# Side-chain swaps in an antibody Fv directed at an ABM domain

The surface covered by the binder combines a helix near the target's N-terminus with a stretch near its C-terminus that runs from a loop through a short helix into a strand. The target is an ABM domain-containing protein, and the binder is an antibody Fv with a heavy chain (HC) and a light chain (LC). All structures and changes in binding are computed, not measured.

Target sequence: MIIRWWRAVAGSDAVLQQYAAHLERNTFAEMAELPGHLGATIAVKVGGTDNELVVTSLWSDLDAAGHFEQGAFDDAVVKPSTQKLLKSFDLKVEYFETLVTTGILDKD

Starting design: VH: QVQLQQSGAELVRPGTSVKISCKASGYSSKSLAIGWVKQRPGHGLEWIGDILLGDGEANYNEKFKGKATLTADTSSSTAYMQLSSLTSEDSAVYFCATPIRYHEYWGQGTTLTVSS VL: DIQMTQSSSSFSVSLGDRTTITCKASEDVEVFFAWFQQKPGNAPRLLISGADNLATGVPSRFSGSGSGKDYTLSITSLQTEDVATYYCQQFYSDPETFGGGTKLEIK

A model of the two together, with the target as the first chain:
């Protein structure tokens, strides 16, 4: 299983809440239709000052995560509206291969 | 630091085409968008469209479909806007802009004059 | 298309005073919203994005607020360099649209 990890700063709680709602209705809904998609979440860093966030999605393998592009495979593709909304964001996506999964992340 | 340099002023005849460039310098990623904005005296600001430098994917205001064509040269970090079938209503200042993490950068503007 | 309405086309305000500029969207834009300042002969300058996030290098006398359809730009301790036209923008839905502008003048 592959974790796709992308970080950003919303700059305020209002921006964070609306961005999370936007992701739920749009990007996460679209991801749910893709083969190999296993789930997604957006989370805020506890104790952060500027609403630091991470968007995490789970995929069956690296090919399912859509990581191959011409040039750098880990370049983040960020919608222009998101680039305008967020205070800052990662230009690169990080991918992690899971070693152990348990609990609600454990799938039969 | 990102800087956007636009091509110079253009004086052209009706019915011709023009291509305006916007070169981004100090840019290190292909994730960045370039947006295009039209401003005529007394008409405020109009969004024309935007383009991602990395994949050249363009998104248009319906009002400008058929009028404007957005392209990008990823190797030179340059965005282009071609305006076709020019009329006097296309006379304006055209800006390119990129939103980035802490501030938005704007080009200096390109004045287009369409005169018979 | 989402229409952006700035209720006043111009204000006259005294130096050192507080002023506010309002913008109403025809639909909920969910803080996908920005304020710009433009002086004659210059490109627009981003002041605030996400309704309340002050852009880099913008003086702290500028602030933004609002949600849904209703947004406000506030300027405290007005200064001579604040004479400009101010535009709101939504980028929630394509086409992105701007308000008609509010020209700020000094009495």
């Amino acid at each position: 299983m592959i974790i796709r990890w992308w970080r950003a700063v919303a700059g305020s709680d209002a921006v964070l809440q609306q961005y999370a709602a936007h992701l739920e209705r749009n990007t996460f809904a679209e991801m749910a239709e893709l083969p190999g998609h296993l789930g997604a979440t957006i989370a805020v860093k506890v104790g952060g000052t500027d609403n630091e966030l991470v968007v995490t999605s789970l995929w069956s393998d690296l090919d399912a995560a859509g990581h191959f592009e011409q040039g750098a495979f880990d370049d983040a593709v960020v919608k222009p509206s998101t680039q305008k909304l967020l205070k800052s964001f990662d230009l690169k996506v990080e991918y992690f291969e899971t070693l152990v999964t348990t609990g609600i992340l454990d799938k039969d | 630091q990102v800087q956007l340099q636009q091509s110079g002023a253009e004086l052209v005849r009706p019915g011709t085409s023009v291509k305006i460039s916007c070169k981004a310098s100090g840019y290190s990623s292909k994730s960045l968008a370039i947006g295009w904005v039209k401003q005529r005296p007394g008409h405020g600001l109009e969004w024309i469209g935007d383009i991602l430098l990395g994949d050249g994917e363009a998104n248009y205001n319906e009002k400008f479909k058929g009028k404007a064509t957005l392209t990008a040269d990823t190797s030179s970090s340059t965005a282009y806007m071609q305006l076709s079938s020019l009329t006097s209503e296309d006379s304006a200042v055209y800006f390119c802009a990129t939103p980035i993490r802490y501030h938005e950068y704007w080009g200096q503007g390109t004045t287009l004059t369409v005169s018979s | 298309d989402i229409q952006m309405t700035q209720s006043s086309s111009s204000f006259s305000v005294s130096l050192g005073d507080r002023t506010t500029i309002t913008c109403k969207a025809s639909e909920d834009v969910e803080v996908f919203f920005a304020w710009f300042q433009q002086k004659p002969g210059n490109a627009p300058r981003l002041l605030i994005s996400g309704a309340d996030n002050l852009a880099t290098g913008v003086p702290s006398r500028f602030s933004g607020s609002g949600s849904g359809k209703d947004y406000t730009l506030s300027i405290t301790s007005l200064q001579t360099e604040d004479v400009a036209t101010y535009y709101c923008q939504q980028f929630y839905s394509d086409p992105e649209t701007f308000g008609g502008g509010t020209k700020l003048e000094i009495k």

Numbering runs sequentially along each chain, and residues without an HC or LC label belong to the target. Each step applies its swaps to the best design so far, the incumbent, and is compared with it.

## The HC loops along the short helix

Step 1 combines HC S31N (CDR-H1), HC P99G (CDR-H3) and LC Y92T (CDR-L3), and the variant is predicted to perform worse than the starting design. HC N31 keeps the serine's hydrogen bonds to A76 and Q83. Glycine, however, gives up most of the proline's packing against Q83 and K84, and LC T92 loses a faint contact with R25. Removing the rigid ring may loosen CDR-H3.

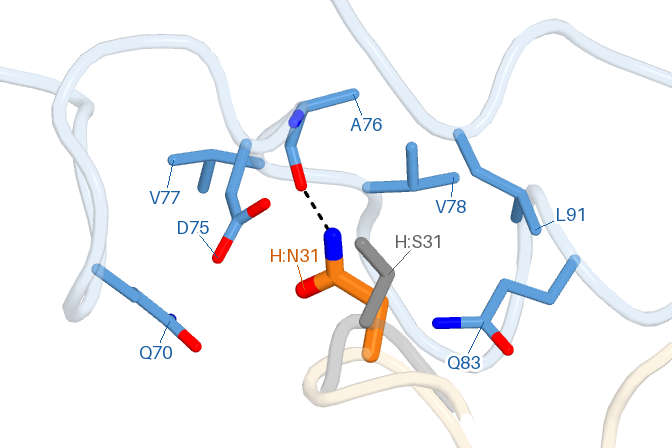
HC S31N near target A76 and Q83, with the old side chain gray, the new one orange and target residues blue. These views use one predicted model apiece and draw its polar contacts as dashes; the text goes by what most predictions agree on, which may be fewer bonds.

Under HC S31L, HC P99G and LC E96G (CDR-L3), step 2, predicted affinity goes down sharply. No reliable complex emerges, so only the old contacts offer clues. Leucine cannot make the side-chain hydrogen bond to A76, the proline ring is again missing, and LC G96 has no charge to pair with K84.

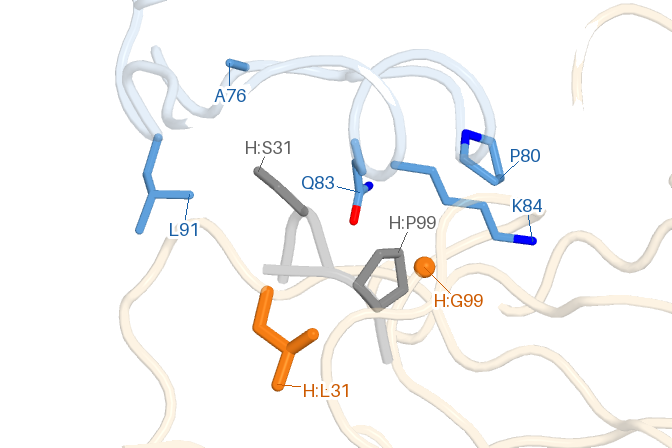
HC S31L and HC P99G laid onto the earlier design's pose, near target A76, Q83 and K84.

In step 3, with HC S31R, HC P99N and HC R101T (CDR-H3), the modelled hold on the target is much weaker. The binding pose is again uncertain. HC R101 only grazes the strand in the incumbent, so bulk beside A76 or loss of the proline seems a likelier cause.

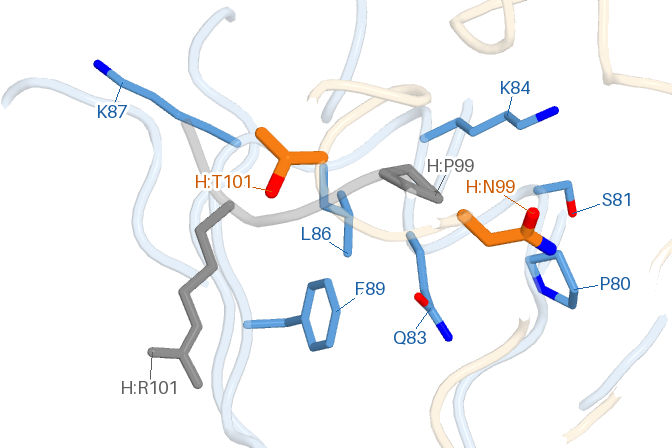
HC R101T and HC P99N laid onto the earlier design's pose, near target Q83, K84 and K87.

Step 4 brings HC S31Q and HC A33Y in CDR-H1 and LC S49T in the framework, and the predicted binding outlook is positive. The longer HC Q31 hydrogen-bonds to the backbone of both A76 and L91 and rests against D75. HC Y33 spreads its ring over V77 through P80, where alanine packed only on P80. LC T49 keeps the hydrogen bond to the K84 backbone and adds packing. Any of these could contribute, and the variant becomes the incumbent.

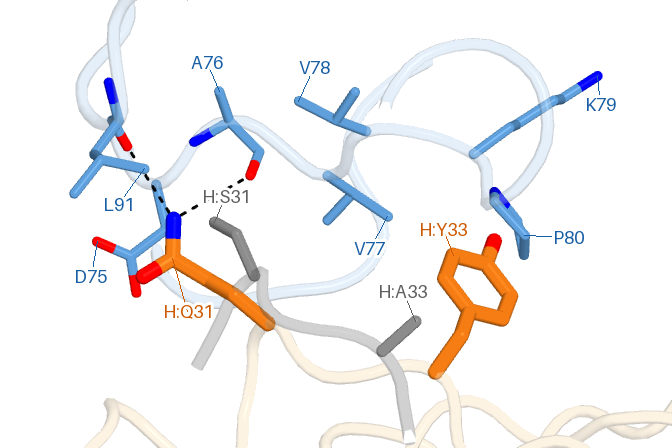
HC S31Q and HC A33Y beside target D75 through P80 and L91.

## CDR-H2, its neighbours and CDR-L3

The computed outcome of step 5, HC D55S (CDR-H2) with HC R101K, is no real change in engagement, and the incumbent stays. Serine drops a marginal contact with Q70. Lysine gives up the packing that the arginine now makes with S88, F89 and L91, which suggests that this packing is dispensable here.

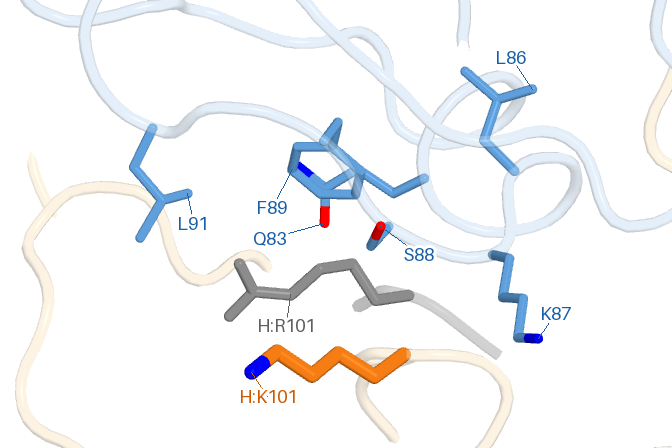
HC R101K beside target K87, S88, F89 and L91.

Relative to the incumbent, step 6, with HC D50E (CDR-H2) and LC F91I and LC Y92N (CDR-L3), makes the predicted interaction far weaker. HC position 50 only brushes P80 with either acid. LC I91 still meets S81 and K84 but no longer reaches L85, and LC N92 forfeits the tyrosine's packing on H22 and hydrogen bond to R25. The aromatic rings probably fill space that these smaller residues cannot.

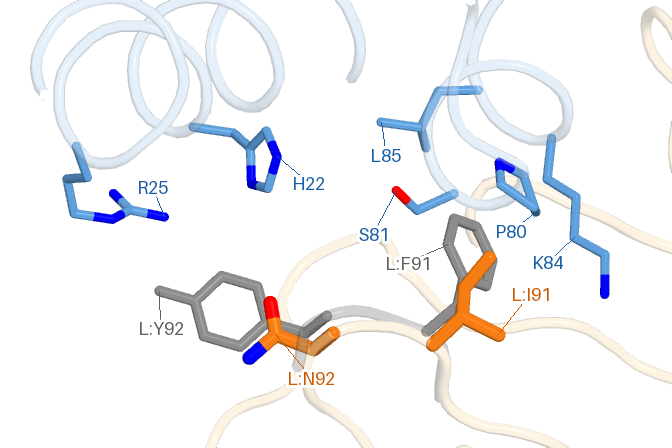
LC F91I and LC Y92N near target H22, R25, S81, K84 and L85.

The step 7 variant, HC Y33F, HC D55L and HC R101Q, is predicted to perform on par with the incumbent and is not kept. HC F33 still covers V77 and P80, so the hydroxyl appears optional. HC L55 leans on Q70, while HC Q101 packs against S88 and F89 and hydrogen-bonds to the F89 backbone, with no net benefit.

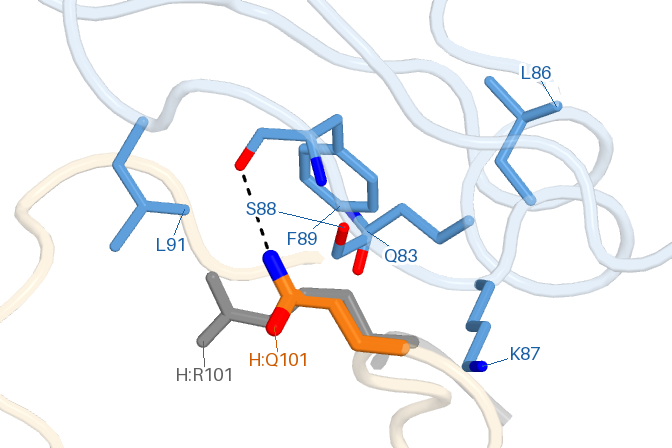
HC R101Q beside target S88, F89 and L91.

Under step 8's HC Y33I, HC D55G and LC Y92F, expected affinity goes down. Isoleucine reaches only P80, and HC G55 leaves Q70. Without its hydroxyl, LC F92 cannot hydrogen-bond to R25 and hardly meets H22. Since HC position 55 tolerates other swaps, the lost ring or the lost hydroxyl is the more plausible cause.

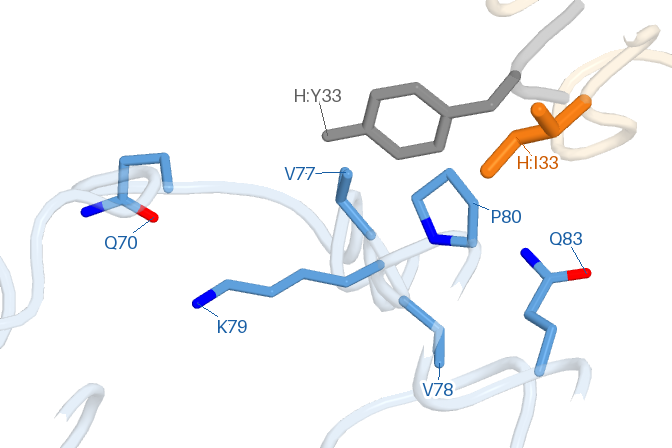
HC Y33I beside target V77 through P80.

With HC D50N and LC E96A in step 9, the predicted hold on the target is much weaker. HC N50 remains as marginal at P80 as the aspartate, whereas alanine abolishes the salt bridge to K84. As in step 2, this points to a lysine that needs its counter-charge, although no variant tests that swap alone.

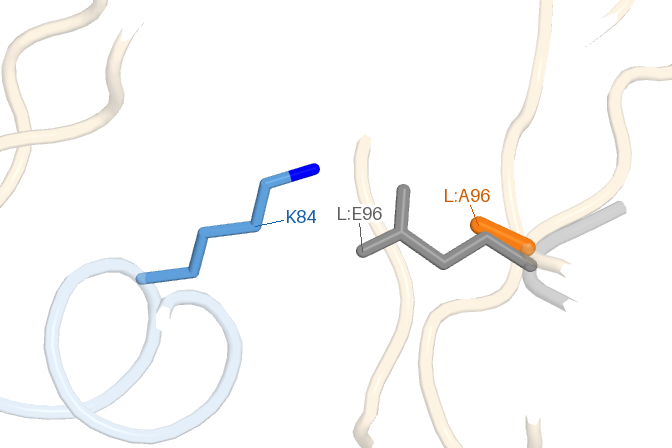
LC E96A beside target K84.

## The LC against the helices

For step 10, LC E30L (CDR-L1) with LC G50M (CDR-L2), the predicted binding outlook is strongly negative. The model finds no convincing placement. Leucine cannot replace the glutamate's salt bridge to R25, and methionine may crowd the spot where glycine lies close to V15 and L85.

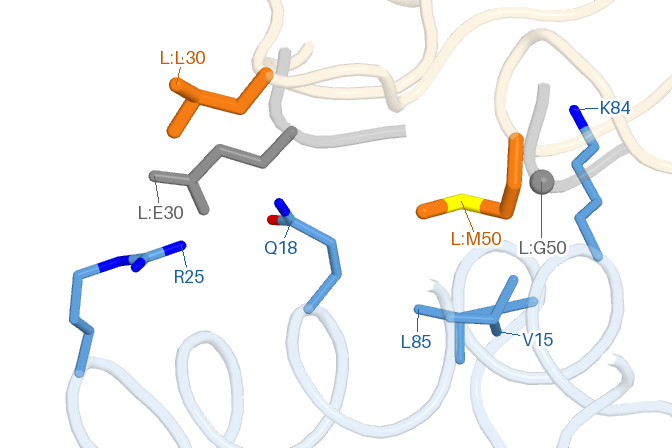
LC G50M and LC E30L near target V15, Q18, R25 and L85.

The computed outcome of step 11, HC D55H, LC G50M and LC Q89D (CDR-L3), is a large loss of engagement. No pose can be trusted here either. HC position 55 is peripheral, but the methionine recurs, and the shorter aspartate may miss the hydrogen bond that LC Q89 makes to K84.

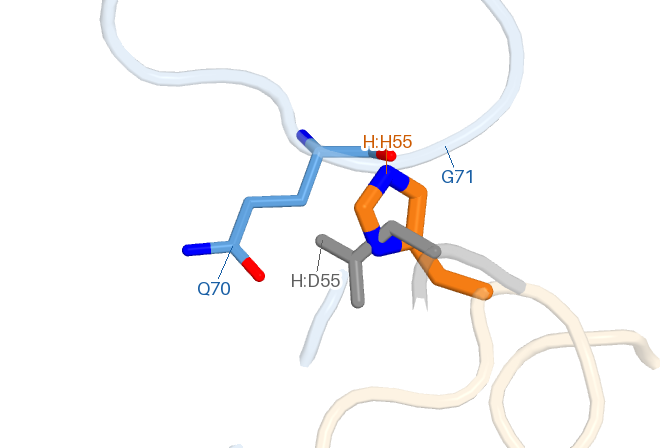
HC D55H near target Q70 and G71.

Step 12, HC Y33R, HC L52N (CDR-H2) and LC F91M, makes the modelled interaction far weaker than the incumbent's. The complex is too uncertain to read. In the incumbent, these residues pack on V77 through P80, on V77, and on S81, K84 and L85, respectively, so a charge, an amide and a flexible chain all displace well-seated, largely nonpolar groups.

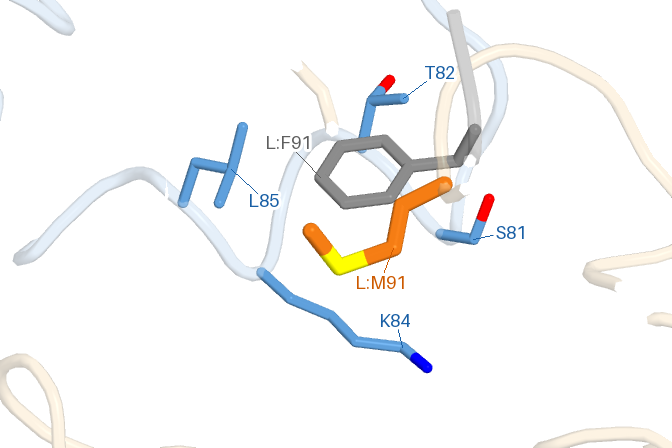
LC F91M near target S81, K84 and L85.

The step 13 variant, HC I100Y (CDR-H3), LC V31S (CDR-L1) and LC F91M, is predicted to perform far worse than the incumbent. HC position 100 only skims Q83 before and after. LC S31 trades packing on V15 and Q18 for a hydrogen bond to Q18, and LC M91 misses L85. K84 also pairs with HC E104 instead of LC E96. Poorer cover of the hydrophobic V15 and L85 is a plausible explanation.

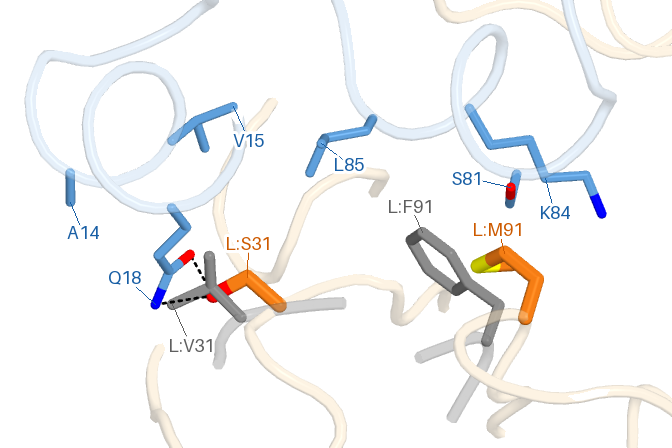
LC F91M and LC V31S near target V15, Q18, K84 and L85.

## CDR-H3, the strand and the adjoining LC surface

Under HC I100Y and HC R101G, step 14, predicted affinity goes up, and this variant takes over as the incumbent. HC Y100 now packs on F89, while HC G101 exchanges the arginine's strand contacts for a main-chain hydrogen bond with Q83. The same tyrosine makes no such contact in step 13, so glycine may let the loop settle differently. The gain comes despite loss of the hydrogen bond between LC Y92 and R25.

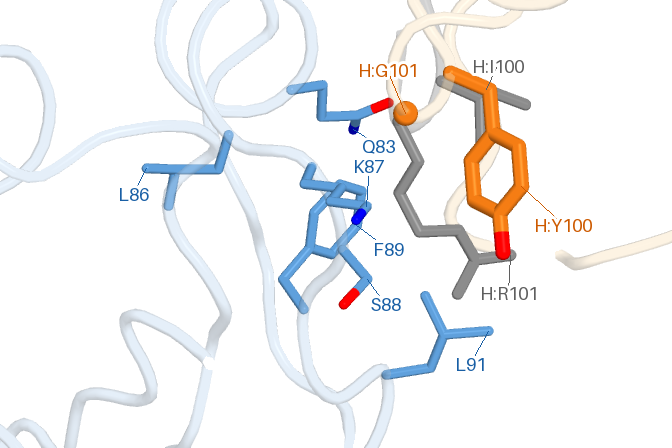
HC R101G and HC I100Y near target Q83, S88 and F89.

With HC Y27I (CDR-H1) and LC T49Y in step 15, the modelled hold is essentially unchanged, and the incumbent stays. Isoleucine loses a slight touch on L91. LC Y49 replaces the hydrogen bond to the K84 backbone with packing on L85 and K87, apparently an even trade.

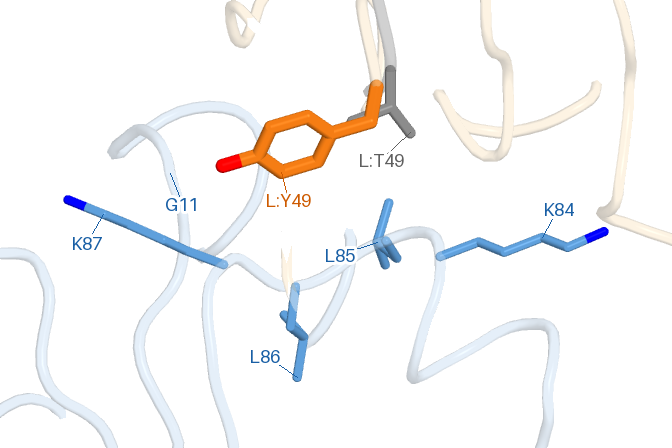
LC T49Y beside target K84, L85 and K87.

Step 16 joins HC D55Y, LC F32L (CDR-L1) and LC F91D, and the predicted binding outlook is strongly negative. No dependable pose results. HC D55 has no stable contact to lose, but both phenylalanines cover S81 and L85, and LC F32 also meets H22. Shrinking one and charging the other probably disrupts this shared patch.

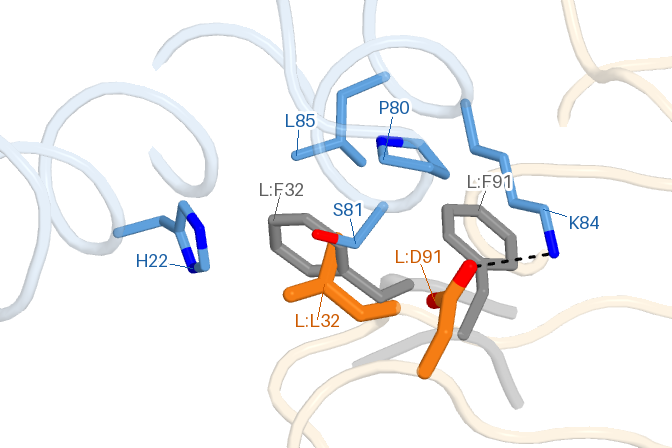
LC F91D and LC F32L near target H22, S81, K84 and L85.

The computed outcome of step 17, HC E104Q (CDR-H3) with LC G50Y, is a large loss of engagement. The binder again has no well-defined placement. Glutamine removes a charge at the fringe of K84, and tyrosine, like methionine before it, may be too large for the gap by V15 and L85.

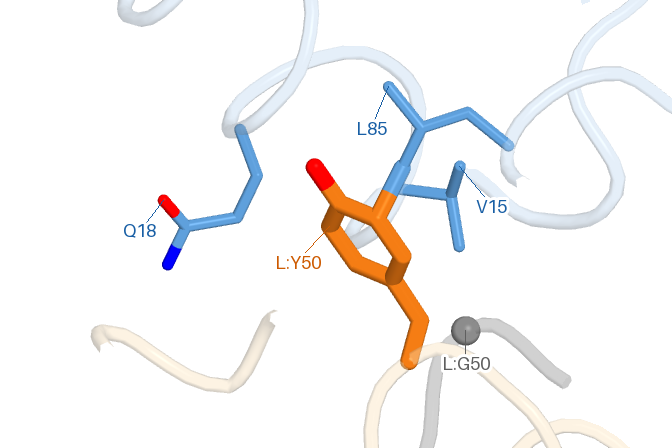
LC G50Y near target V15, Q18 and L85.

Relative to the incumbent, step 18, with HC S29L (CDR-H1) and HC G101Y and HC Y102G (CDR-H3), makes the predicted interaction stronger, and it is kept. HC L29 loses the serine's slight contact with L91. HC Y101 retains the main-chain bond with Q83, packs on S88 and F89, and hydrogen-bonds to the F89 backbone. HC G102 surrenders packing on G11, L86 and K87 for main-chain bonds with Q83 and L86. Shifting the ring by one position seems to bring the two backbones closer.

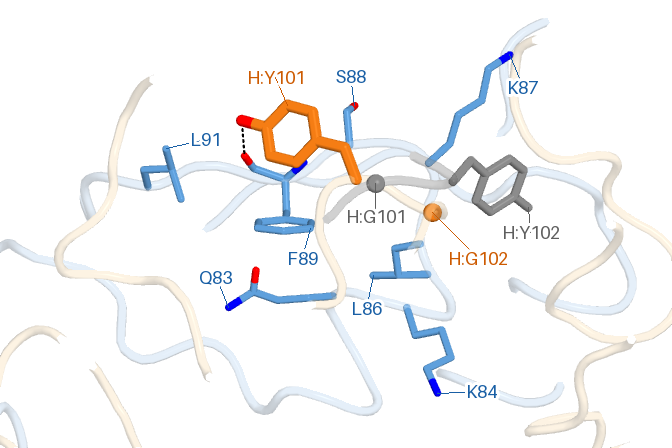
HC G101Y and HC Y102G beside target Q83, L86, S88 and F89.

## The assembled interface

The step 18 design is the best overall, with a confidently modelled interface and much better predicted binding than the start. It carries HC S29L, S31Q, A33Y, I100Y, R101Y and Y102G, together with LC S49T.

Final design: VH: QVQLQQSGAELVRPGTSVKISCKASGYSLKQLYIGWVKQRPGHGLEWIGDILLGDGEANYNEKFKGKATLTADTSSSTAYMQLSSLTSEDSAVYFCATPYYGHEYWGQGTTLTVSS VL: DIQMTQSSSSFSVSLGDRTTITCKASEDVEVFFAWFQQKPGNAPRLLITGADNLATGVPSRFSGSGSGKDYTLSITSLQTEDVATYYCQQFYSDPETFGGGTKLEIK

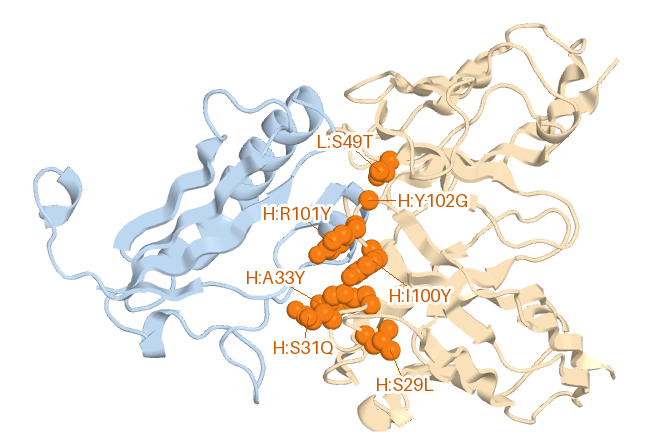
The whole final complex, with the target pale blue, the binder pale orange and side chains that differ from the start as orange spheres.

Because swaps come in groups, each position's role is an inference. The predictions favor surrounding K84 with acidic and polar partners (LC E96, LC Q89 and HC E104) and pairing R25 with LC E30. They favor aromatic rings at LC 32 and 91 over S81 and L85, with a small hydrophobe at LC 31 against V15.

On the HC, they favor glutamine at 31 to reach exposed target backbone, an aromatic at 33 over P80, and proline at 99. Tyrosine at 101 followed by glycine suits the approach to the strand. HC 55 and LC 49 appear tolerant. The swaps to avoid are those that add bulk at LC G50, remove the charge of LC E96, replace HC P99 or strip the LC phenylalanines of their rings.